The target is an ankyrin domain protein. The antibody Fv considered here meets it at a site built from several helices and their adjoining loops.

Target sequence: MSRIQNNIKQGYTRDFIRAICNSDNDAVLEYLQNGVSATKEAMGTLPIIYAINHNNFGAILLLLKYGATLEKDYLEYGVKSNKEALEFLTILLK

Starting Fv: VH: QVQLQQSGPRLVRPSQTLSLTCAISGDSVKNLNKLWSWIRQSPSRGLEWLGRTWLVSTVSNYYAVSVKSRITVNPDTSRNQFTLQLNSVTPEDTALYYCARGAPVEGPAYYFDYWGQGTLVTVSS VL: QSALTQPASVSGSPGQSITISCTGTSSEVGDLEDVSWYQQHPDKAPKVLLYDVSKRPSGVSSRFSGSKSGNTASLTISGLQAEDQADYHCSSLTENLRWVFGGGTKLTVL

Backbone model:
């Protein structure tokens, strides 16, 4: 049983969020393929917030593919001081 | 330069609500990647994390189990500050209270990189 | 009851190295990959020395180093100096997303 499958079985999502924060997008994809939710709160907020905060744009796209959504508020609230994320999200939300 | 300036009463009577304020300069309470905590210190319990607020699109708050029925931590974006309210205090809540900023790291964790000056609160009749 | 255990006191002479331990004692404590260490002089707020076990913020001396083995994190202070006399606290994020601090260690420089 892989480390990822074992973590999912135990209901612990810390390593999923660490993968997002560390830009390990192969692991992020493997977690998502094994049924980890892209849309439920993990480690205190939504996974896509961690992706935004760590400028992991690949994970943003993966999370969107698996059902996450971007709130328009993110452009107007919370990312103003993160120029890279603001630019990226502006393109995605047009 | 980031600074955290605390204010609030130094004496609170048992059963009342303890209210403290932490004013932020050099950063914004709206900053998505910073978390804002209250931590207290007493001789018998050492440092004790009480709770934090995280302003995302809405407020995301976590509190220590020991106080979660009595505590509220709120951001105030208009004044660039955050507050602690601790209800129904007893003498066991006597402590030195700190506010602190949490700076995220490569994982979901964070560390407390800036601290307020501390407020000694005595709970006594 | 703290989920992180530290020795109450340690001592060393100037120039020596000392190590302060921080041991997870509860199932709520995770893998300790997020341990941070704080130095506190009398009547001062704590100041971060290390985060993520071994990483130093800018401005912190390389005399402070950190490591982890199993459920124990360690702070090592090399080349002890008189100003290192202080209280030292470890901290970690639990699996329930709540921070805990160790009980603190008083370092005396003899």
């Amino acid at each position: 049983m892989s480390r990822i499958q074992n973590n999912i079985k135990q209901g612990y999502t810390r390593d999923f969020i660490r993968a997002i924060c560390n830009s390990d997008n192969d692991a992020v994809l493997e977690y998502l393929q094994n049924g980890v939710s892209a849309t439920k709160e993990a480690m205190g907020t939504l996974p896509i917030i961690y992706a935004i905060n760590h400028n992991n744009f690949g994970a943003i796209l993966l999370l969107l593919k698996y059902g996450a959504t971007l709130e328009k508020d993110y452009l107007e609230y919370g990312v103003k001081s993160n120029k890279e994320a603001l630019e990226f999200l502006t393109i995605l939300l047009k | 330069q980031v600074q955290l300036q605390q204010s609030g009463p130094r004496l609170v009577r048992p059963s009342q609500t303890l209210s403290l304020t932490c004013a932020i300069s050099g950063d914004s309470v709206k900053n998505l990647n910073k978390l804002w905590s209250w931590i207290r210190q007493s001789p018998s319990r050492g440092l004790e994390w009480l709770g934090r607020t995280w302003l995302v699109s809405t407020v995301s708050n976590y509190y220590a189990v020991s106080v979660k029925s009595r505590i509220t931590v709120n951001p105030d974006t208009s004044r660039n500050q955050f507050t602690l309210q601790l209800n129904s205090v007893t003498p066991e809540d006597t402590a030195l209270y700190y506010c602190a900023r949490g700076a995220p790291v490569e994982g979901p964790a964070y560390y407390f990189d800036y601290w307020g000056q501390g407020t000694l609160v005595t709970v006594s009749s | 009851q703290s989920a992180l255990t530290q020795p109450a006191s340690v001592s060393g002479s100037p120039g020596q190295s000392i190590t302060i331990s921080c041991t997870g004692t509860s199932s709520e404590v995770g893998d300790l990959e997020d341990v941070s260490w704080y130095q506190q002089h009398p009547d001062k707020a704590p100041k971060v020395l290390l985060y993520d076990v071994s990483k130093r913020p800018s401005g912190v001396s390389s005399r402070f180093s950190g490591s982890k083995s199993g459920n124990t994190a360690s702070l090592t202070i090399s080349g002890l100096q008189a100003e290192d006399q202080a209280d030292y606290h470890c901290s970690s994020l639990t699996e329930n997303l709540r921070w805990v601090f160790g009980g603190g260690t008083k370092l005396t420089v003899l």

Numbering runs sequentially along each chain rather than following an antibody scheme. All structures and binding changes here are computed, not measured.

## Variant 1

Heavy-chain W54 rests against target T45 and Y50, while heavy-chain Y110 has no steady contact. How does W54->Y + Y110->W compare with the start?

Prediction: It ranks far higher and becomes the running best. In a shifted pose, Y54 touches target E41 and hydrogen-bonds to T45. W110 covers target G44 and T45 and hydrogen-bonds to Y50 and the M43 backbone. Rings with polar groups probably suit this loop by combining packing with hydrogen bonding.

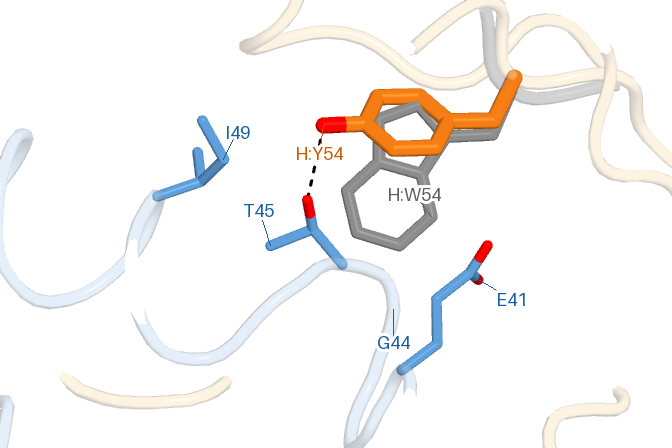
Heavy-chain W54->Y (old side chain gray, new orange) is overlaid in the new pose beside target E41 and T45 (blue). These views use one predicted model apiece and draw its polar contacts as dashes; a bond that most other predictions lack is treated as absent in the text.

## Variant 2

Heavy-chain S28 grazes target Y77, and heavy-chain Y54 hydrogen-bonds to target T45. What follows from S28->R + Y54->L?

Prediction: Predicted binding is reduced. R28 leans on target Y77. L54 still touches target T45 but lacks a hydroxyl to bond with it, a plausible cost.

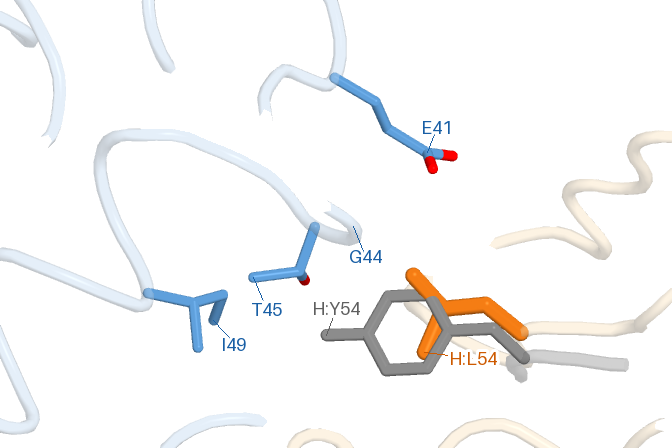
Heavy-chain Y54->L is shown with target E41 and T45.

## Variant 3

Heavy-chain L32 contacts target Y74, Y77 and G78; heavy-chain P108 contacts target I17, R18, M43 and Y50. How does L32->Y + P108->V fare?

Prediction: It ranks lower. Y32 adds hydrogen bonds to the target backbone at Y74 and V79, while V108 loses target Y50. Giving up proline's rigidity may outweigh the new bonds.

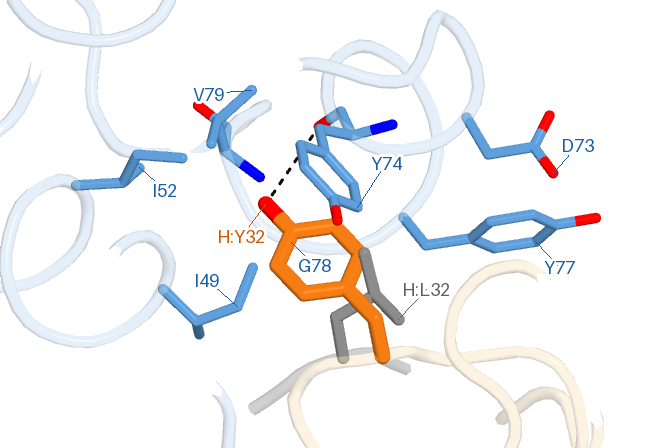
Heavy-chain L32->Y appears among target I49, Y74, Y77 and V79.

## Variant 4

Heavy-chain S57 brushes target E71, and heavy-chain W110 engages target M43, G44, T45 and Y50. What does S57->K + W110->T do?

Prediction: The pair is computed to be unfavorable. K57 forms a salt bridge with target E71, but T110 holds no steady contact, probably being too short to replace the ring.

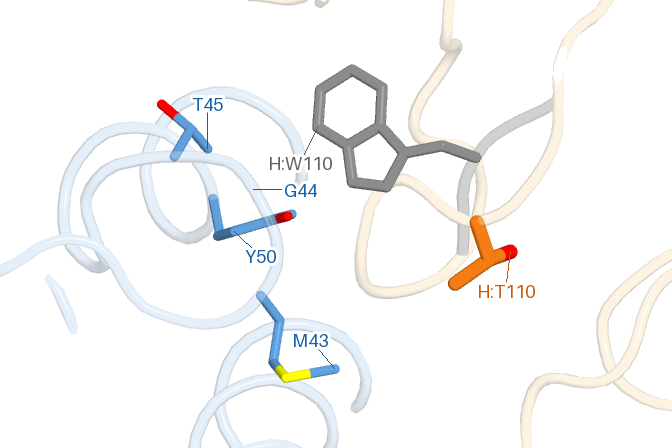
Heavy-chain W110->T is shown with target M43, G44, T45 and Y50.

## Variant 5

Heavy-chain N33 hydrogen-bonds to target N53 and the G78 backbone; heavy-chain R52 forms a salt bridge with target E41. Where does N33->H + R52->G rank?

Prediction: Far lower, and the complex cannot be modelled reliably. There are no new contacts to interpret, though removing those polar links is a possible cause.

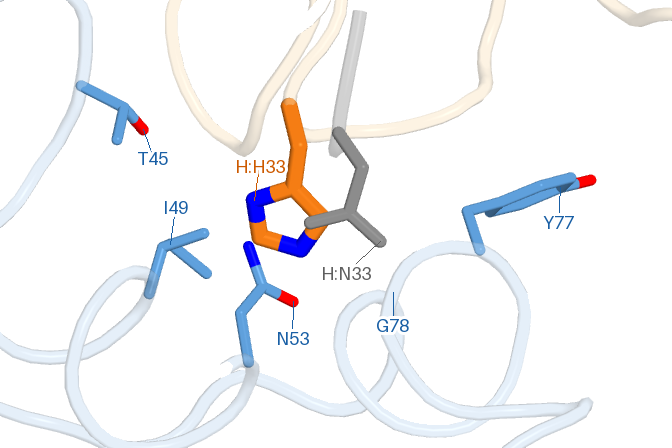
Heavy-chain N33->H is overlaid on the earlier pose near target N53 and G78.

## Variant 6

Heavy-chain K30 touches and hydrogen-bonds to target Y77; light-chain E33 pairs with target R18. What comes of K30->L + E33->I?

Prediction: Predicted binding is reduced. L30 keeps only the packing against target Y77, and I33 merely skims target R14. Losing the hydrogen bond, the salt bridge or both may be responsible.

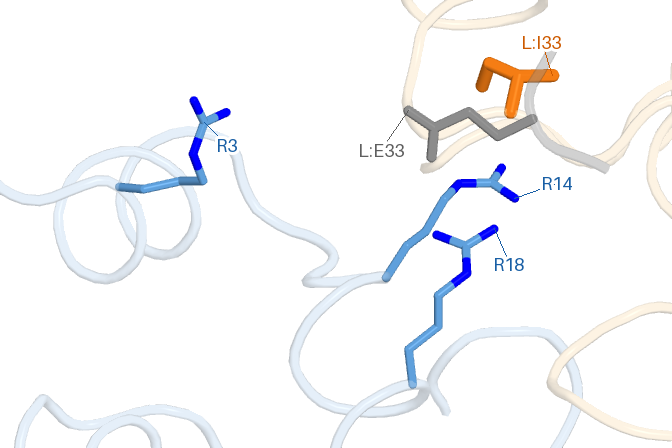
Light-chain E33->I appears with target R14 and R18.

## Variant 7

Heavy-chain L32 lies against target Y74, Y77 and G78, and light-chain L97 against target E41 and M43. How does L32->I + L97->N compare?

Prediction: Predicted binding is improved, and both substitutions join the running best. I32 additionally reaches target I49, while N97 hydrogen-bonds to the target backbone at E41, M43 and G44. Either fuller hydrophobic packing or the amide's fit to the loop could explain the gain.

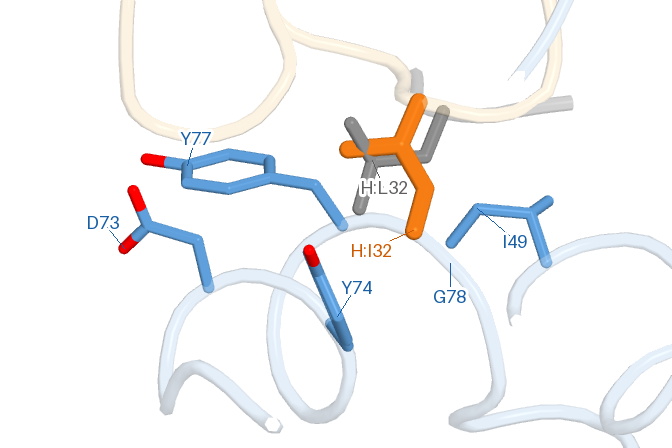
Heavy-chain L32->I is shown among target I49, Y74 and Y77.

## Variant 8

Light-chain S27 grazes target Y12, and light-chain G30 has no steady contact. What is the effect of S27->N + G30->A?

Prediction: Predicted binding is essentially unchanged, so the running best stays. Neither residue gains a contact, suggesting that both are peripheral.

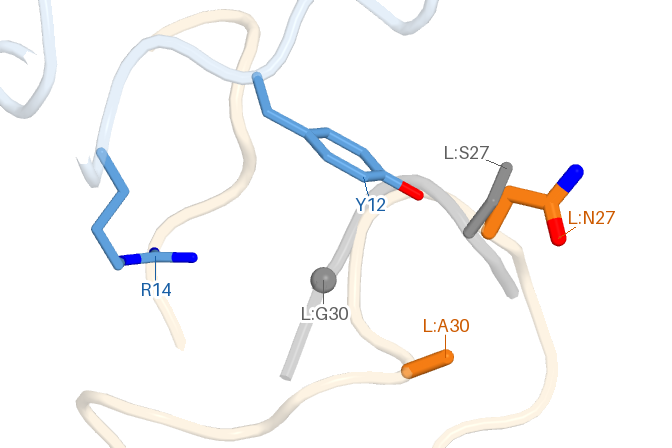
Light-chain S27->N + G30->A appears with target Y12 and R14.

## Variant 9

Heavy-chain S60 hydrogen-bonds to target E41, and heavy-chain E106 brushes target H54. How does S60->D + E106->M fare?

Prediction: It ranks lower. M106 settles against target H54, but D60 loses its contact, perhaps repelled by the like charge of target E41.

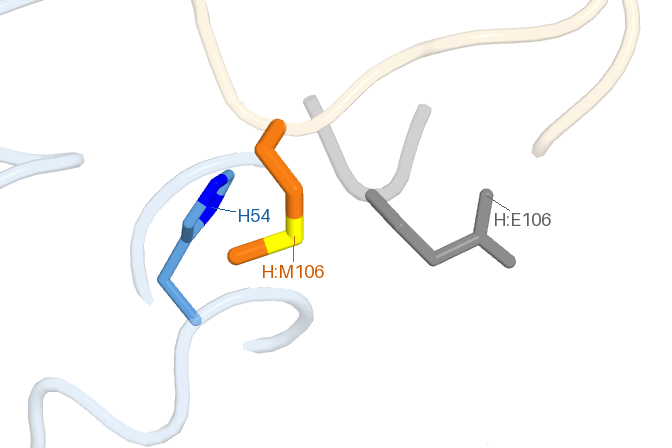
Heavy-chain E106->M is overlaid in the new pose beside target H54.

## Variant 10

Heavy-chain K30 hydrogen-bonds to target Y77. Light-chain E95 touches target Y12, hydrogen-bonds to T13 and pairs with R14. What does K30->F + E95->L do?

Prediction: It is computed to be unfavorable. F30 still rests on target Y77, but L95 only skims target Q10 and G11. Nonpolar side chains cannot rebuild the lost polar network, which probably accounts for the drop.

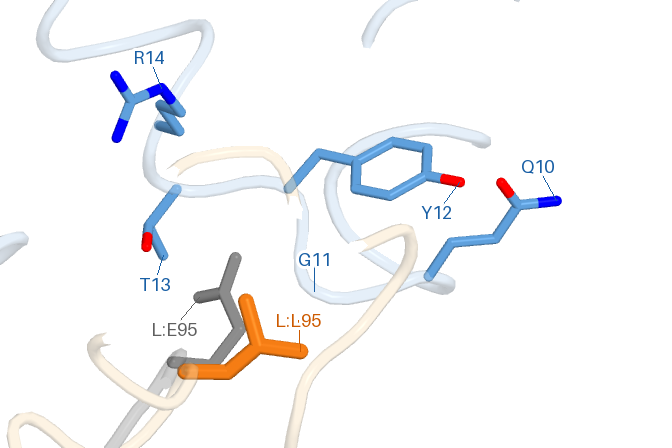
Light-chain E95->L is shown with target Q10 through R14.

## Variant 11

Heavy-chain R52 pairs with target E41 and hydrogen-bonds to the G44 backbone; light-chain T94 has no steady contact. Where does R52->L + T94->K rank?

Prediction: It ranks far lower. L52 loses both links, K94 only grazes target R14, and heavy-chain Y54 loses its bond to target T45. Both variants lacking the arginine fall steeply, suggesting that it anchors this region.

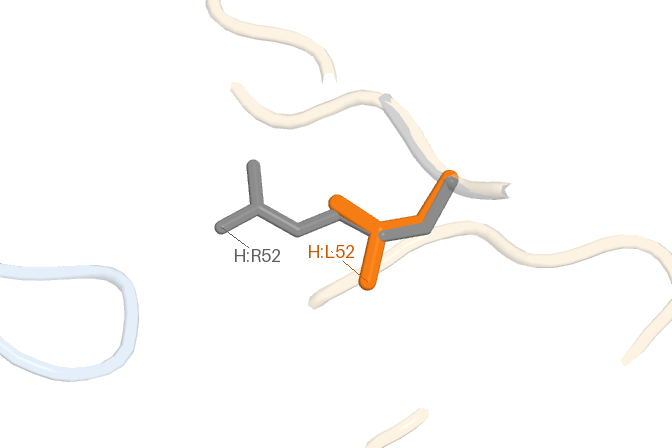
Heavy-chain R52->L is overlaid in the new pose, with no target residue near enough to draw.

## Variant 12

Light-chain D34 has no steady contact in the running best, and light-chain W99 brushes target G44. What follows from D34->L + W99->S?

Prediction: Predicted binding is reduced. L34 meets target R14 and S99 has no partner, while heavy-chain W110 loses target G44 and light-chain L93 loses target M43. The bulky W99 may have been supporting its neighbors.

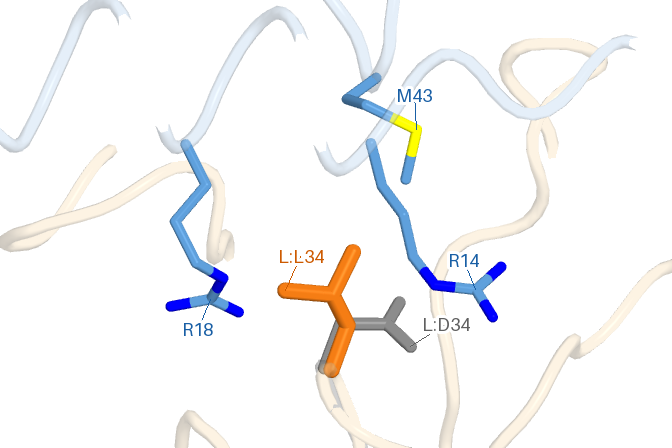
Light-chain D34->L appears with target R14, R18 and M43.

## Variant 13

Heavy-chain G107 skims target C21, Y50 and H54; heavy-chain W110 covers target G44 and T45 and bonds to M43 and Y50. How does G107->S + W110->Y compare?

Prediction: It ranks about level and is not carried forward. S107 has no steady contact, and Y110 keeps the packing without the hydrogen bonds. An aromatic ring may be enough here, which hints that heavy-chain Y54 mattered more in variant 1, though no variant isolates it.

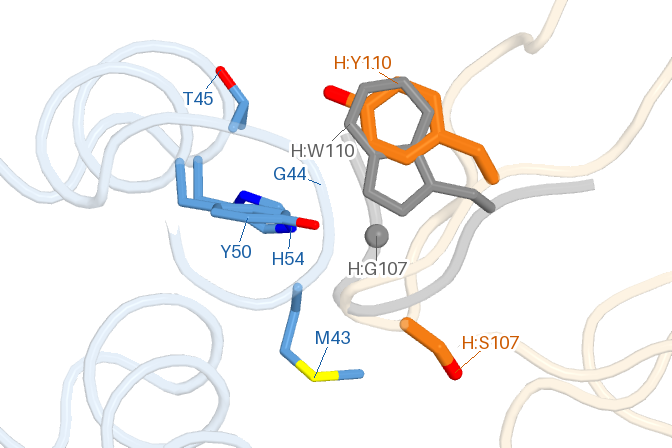
Heavy-chain G107->S + W110->Y is shown with target G44, T45, Y50 and H54.

## Variant 14

Heavy-chain N31 grazes target Y77, and heavy-chain P108 sits against target I17 and R18. What comes of N31->V + P108->V?

Prediction: The pair is computed to be unfavorable. V31 remains marginal, V108 loses target R18, and heavy-chain K30 and I32 lose hydrogen bonds to target Y77. A second decline with this valine suggests that proline helps shape its loop.

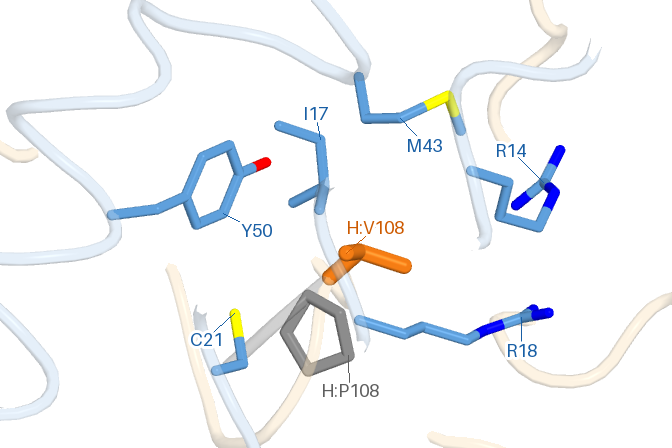
Heavy-chain P108->V appears among target I17, R18 and M43.

## Variant 15

Heavy-chain L35 brushes target G44; heavy-chain Y54 touches target E41 and hydrogen-bonds to T45. How does L35->A + Y54->W fare?

Prediction: It ranks lower. A35 has no steady contact, and W54 lies against target E41 and L46 without bonding to T45. As in variant 2, the missing hydroxyl is a likely factor.

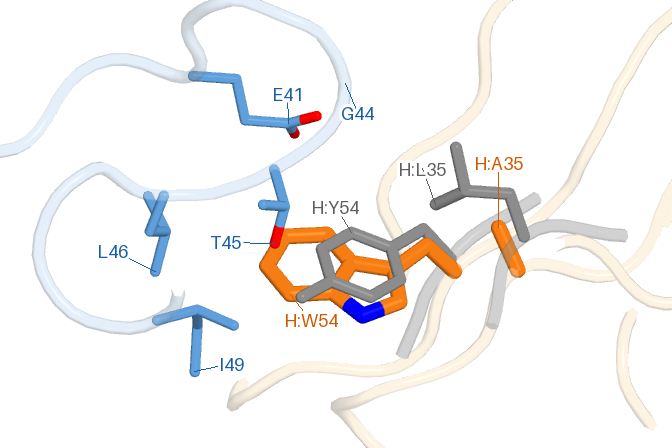
Heavy-chain L35->A + Y54->W is shown with target E41, T45 and L46.

## Variant 16

Heavy-chain P104 has no steady contact, and light-chain N97 hydrogen-bonds to the target backbone at E41, M43 and G44. What does P104->W + N97->M do?

Prediction: Predicted binding is improved, and both substitutions are kept. W104 reaches target N53 and H54, while M97 trades the hydrogen bonds for packing along target E41 through G44. Added buried surface probably helps, though the two contributions cannot be separated.

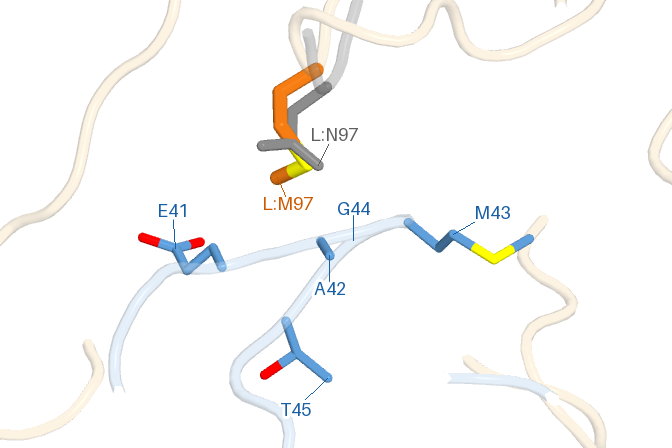
Light-chain N97->M appears beside target E41 through T45.

## The final design

Variant 16 is the best overall and ranks far higher than the start, with a confidently modelled interface. It carries heavy-chain L32->I + W54->Y + P104->W + Y110->W and light-chain L97->M.

Final Fv: VH: QVQLQQSGPRLVRPSQTLSLTCAISGDSVKNINKLWSWIRQSPSRGLEWLGRTYLVSTVSNYYAVSVKSRITVNPDTSRNQFTLQLNSVTPEDTALYYCARGAWVEGPAWYFDYWGQGTLVTVSS VL: QSALTQPASVSGSPGQSITISCTGTSSEVGDLEDVSWYQQHPDKAPKVLLYDVSKRPSGVSSRFSGSKSGNTASLTISGLQAEDQADYHCSSLTENMRWVFGGGTKLTVL

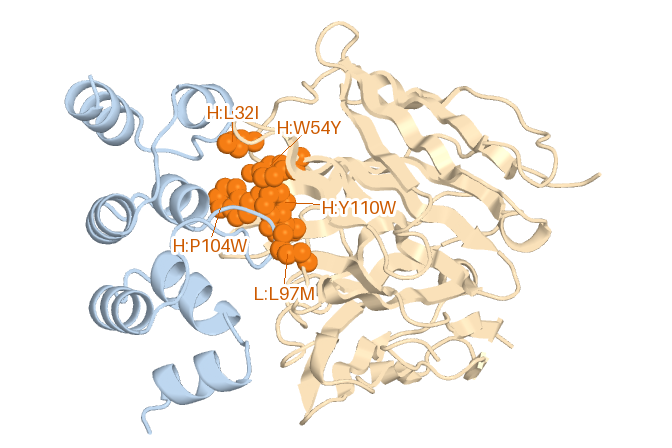
The final complex shows the target in pale blue, the binder in pale orange and side chains changed from the start as orange spheres.

## What this target wants

Because substitutions came in pairs, each preference is an inference. Around the target loop from E41 to T45, the predictions favor heavy-chain arginine at 52 for the salt bridge, tyrosine at 54 and serine at 60 for hydrogen bonds, and an aromatic ring at 110. Light-chain 97 can meet that loop with either asparagine or methionine.

Elsewhere they favor heavy-chain isoleucine at 32 against target I49, Y74 and Y77, heavy-chain tryptophan at 104 against target N53 and H54, and acidic light-chain residues such as E95 facing the basic patch of target R14 and R18.

The predictions weigh most heavily against removing heavy-chain R52. They also discourage valine in place of heavy-chain P108, an acid beside target E41, and nonpolar replacements for heavy-chain K30 or the light-chain acids.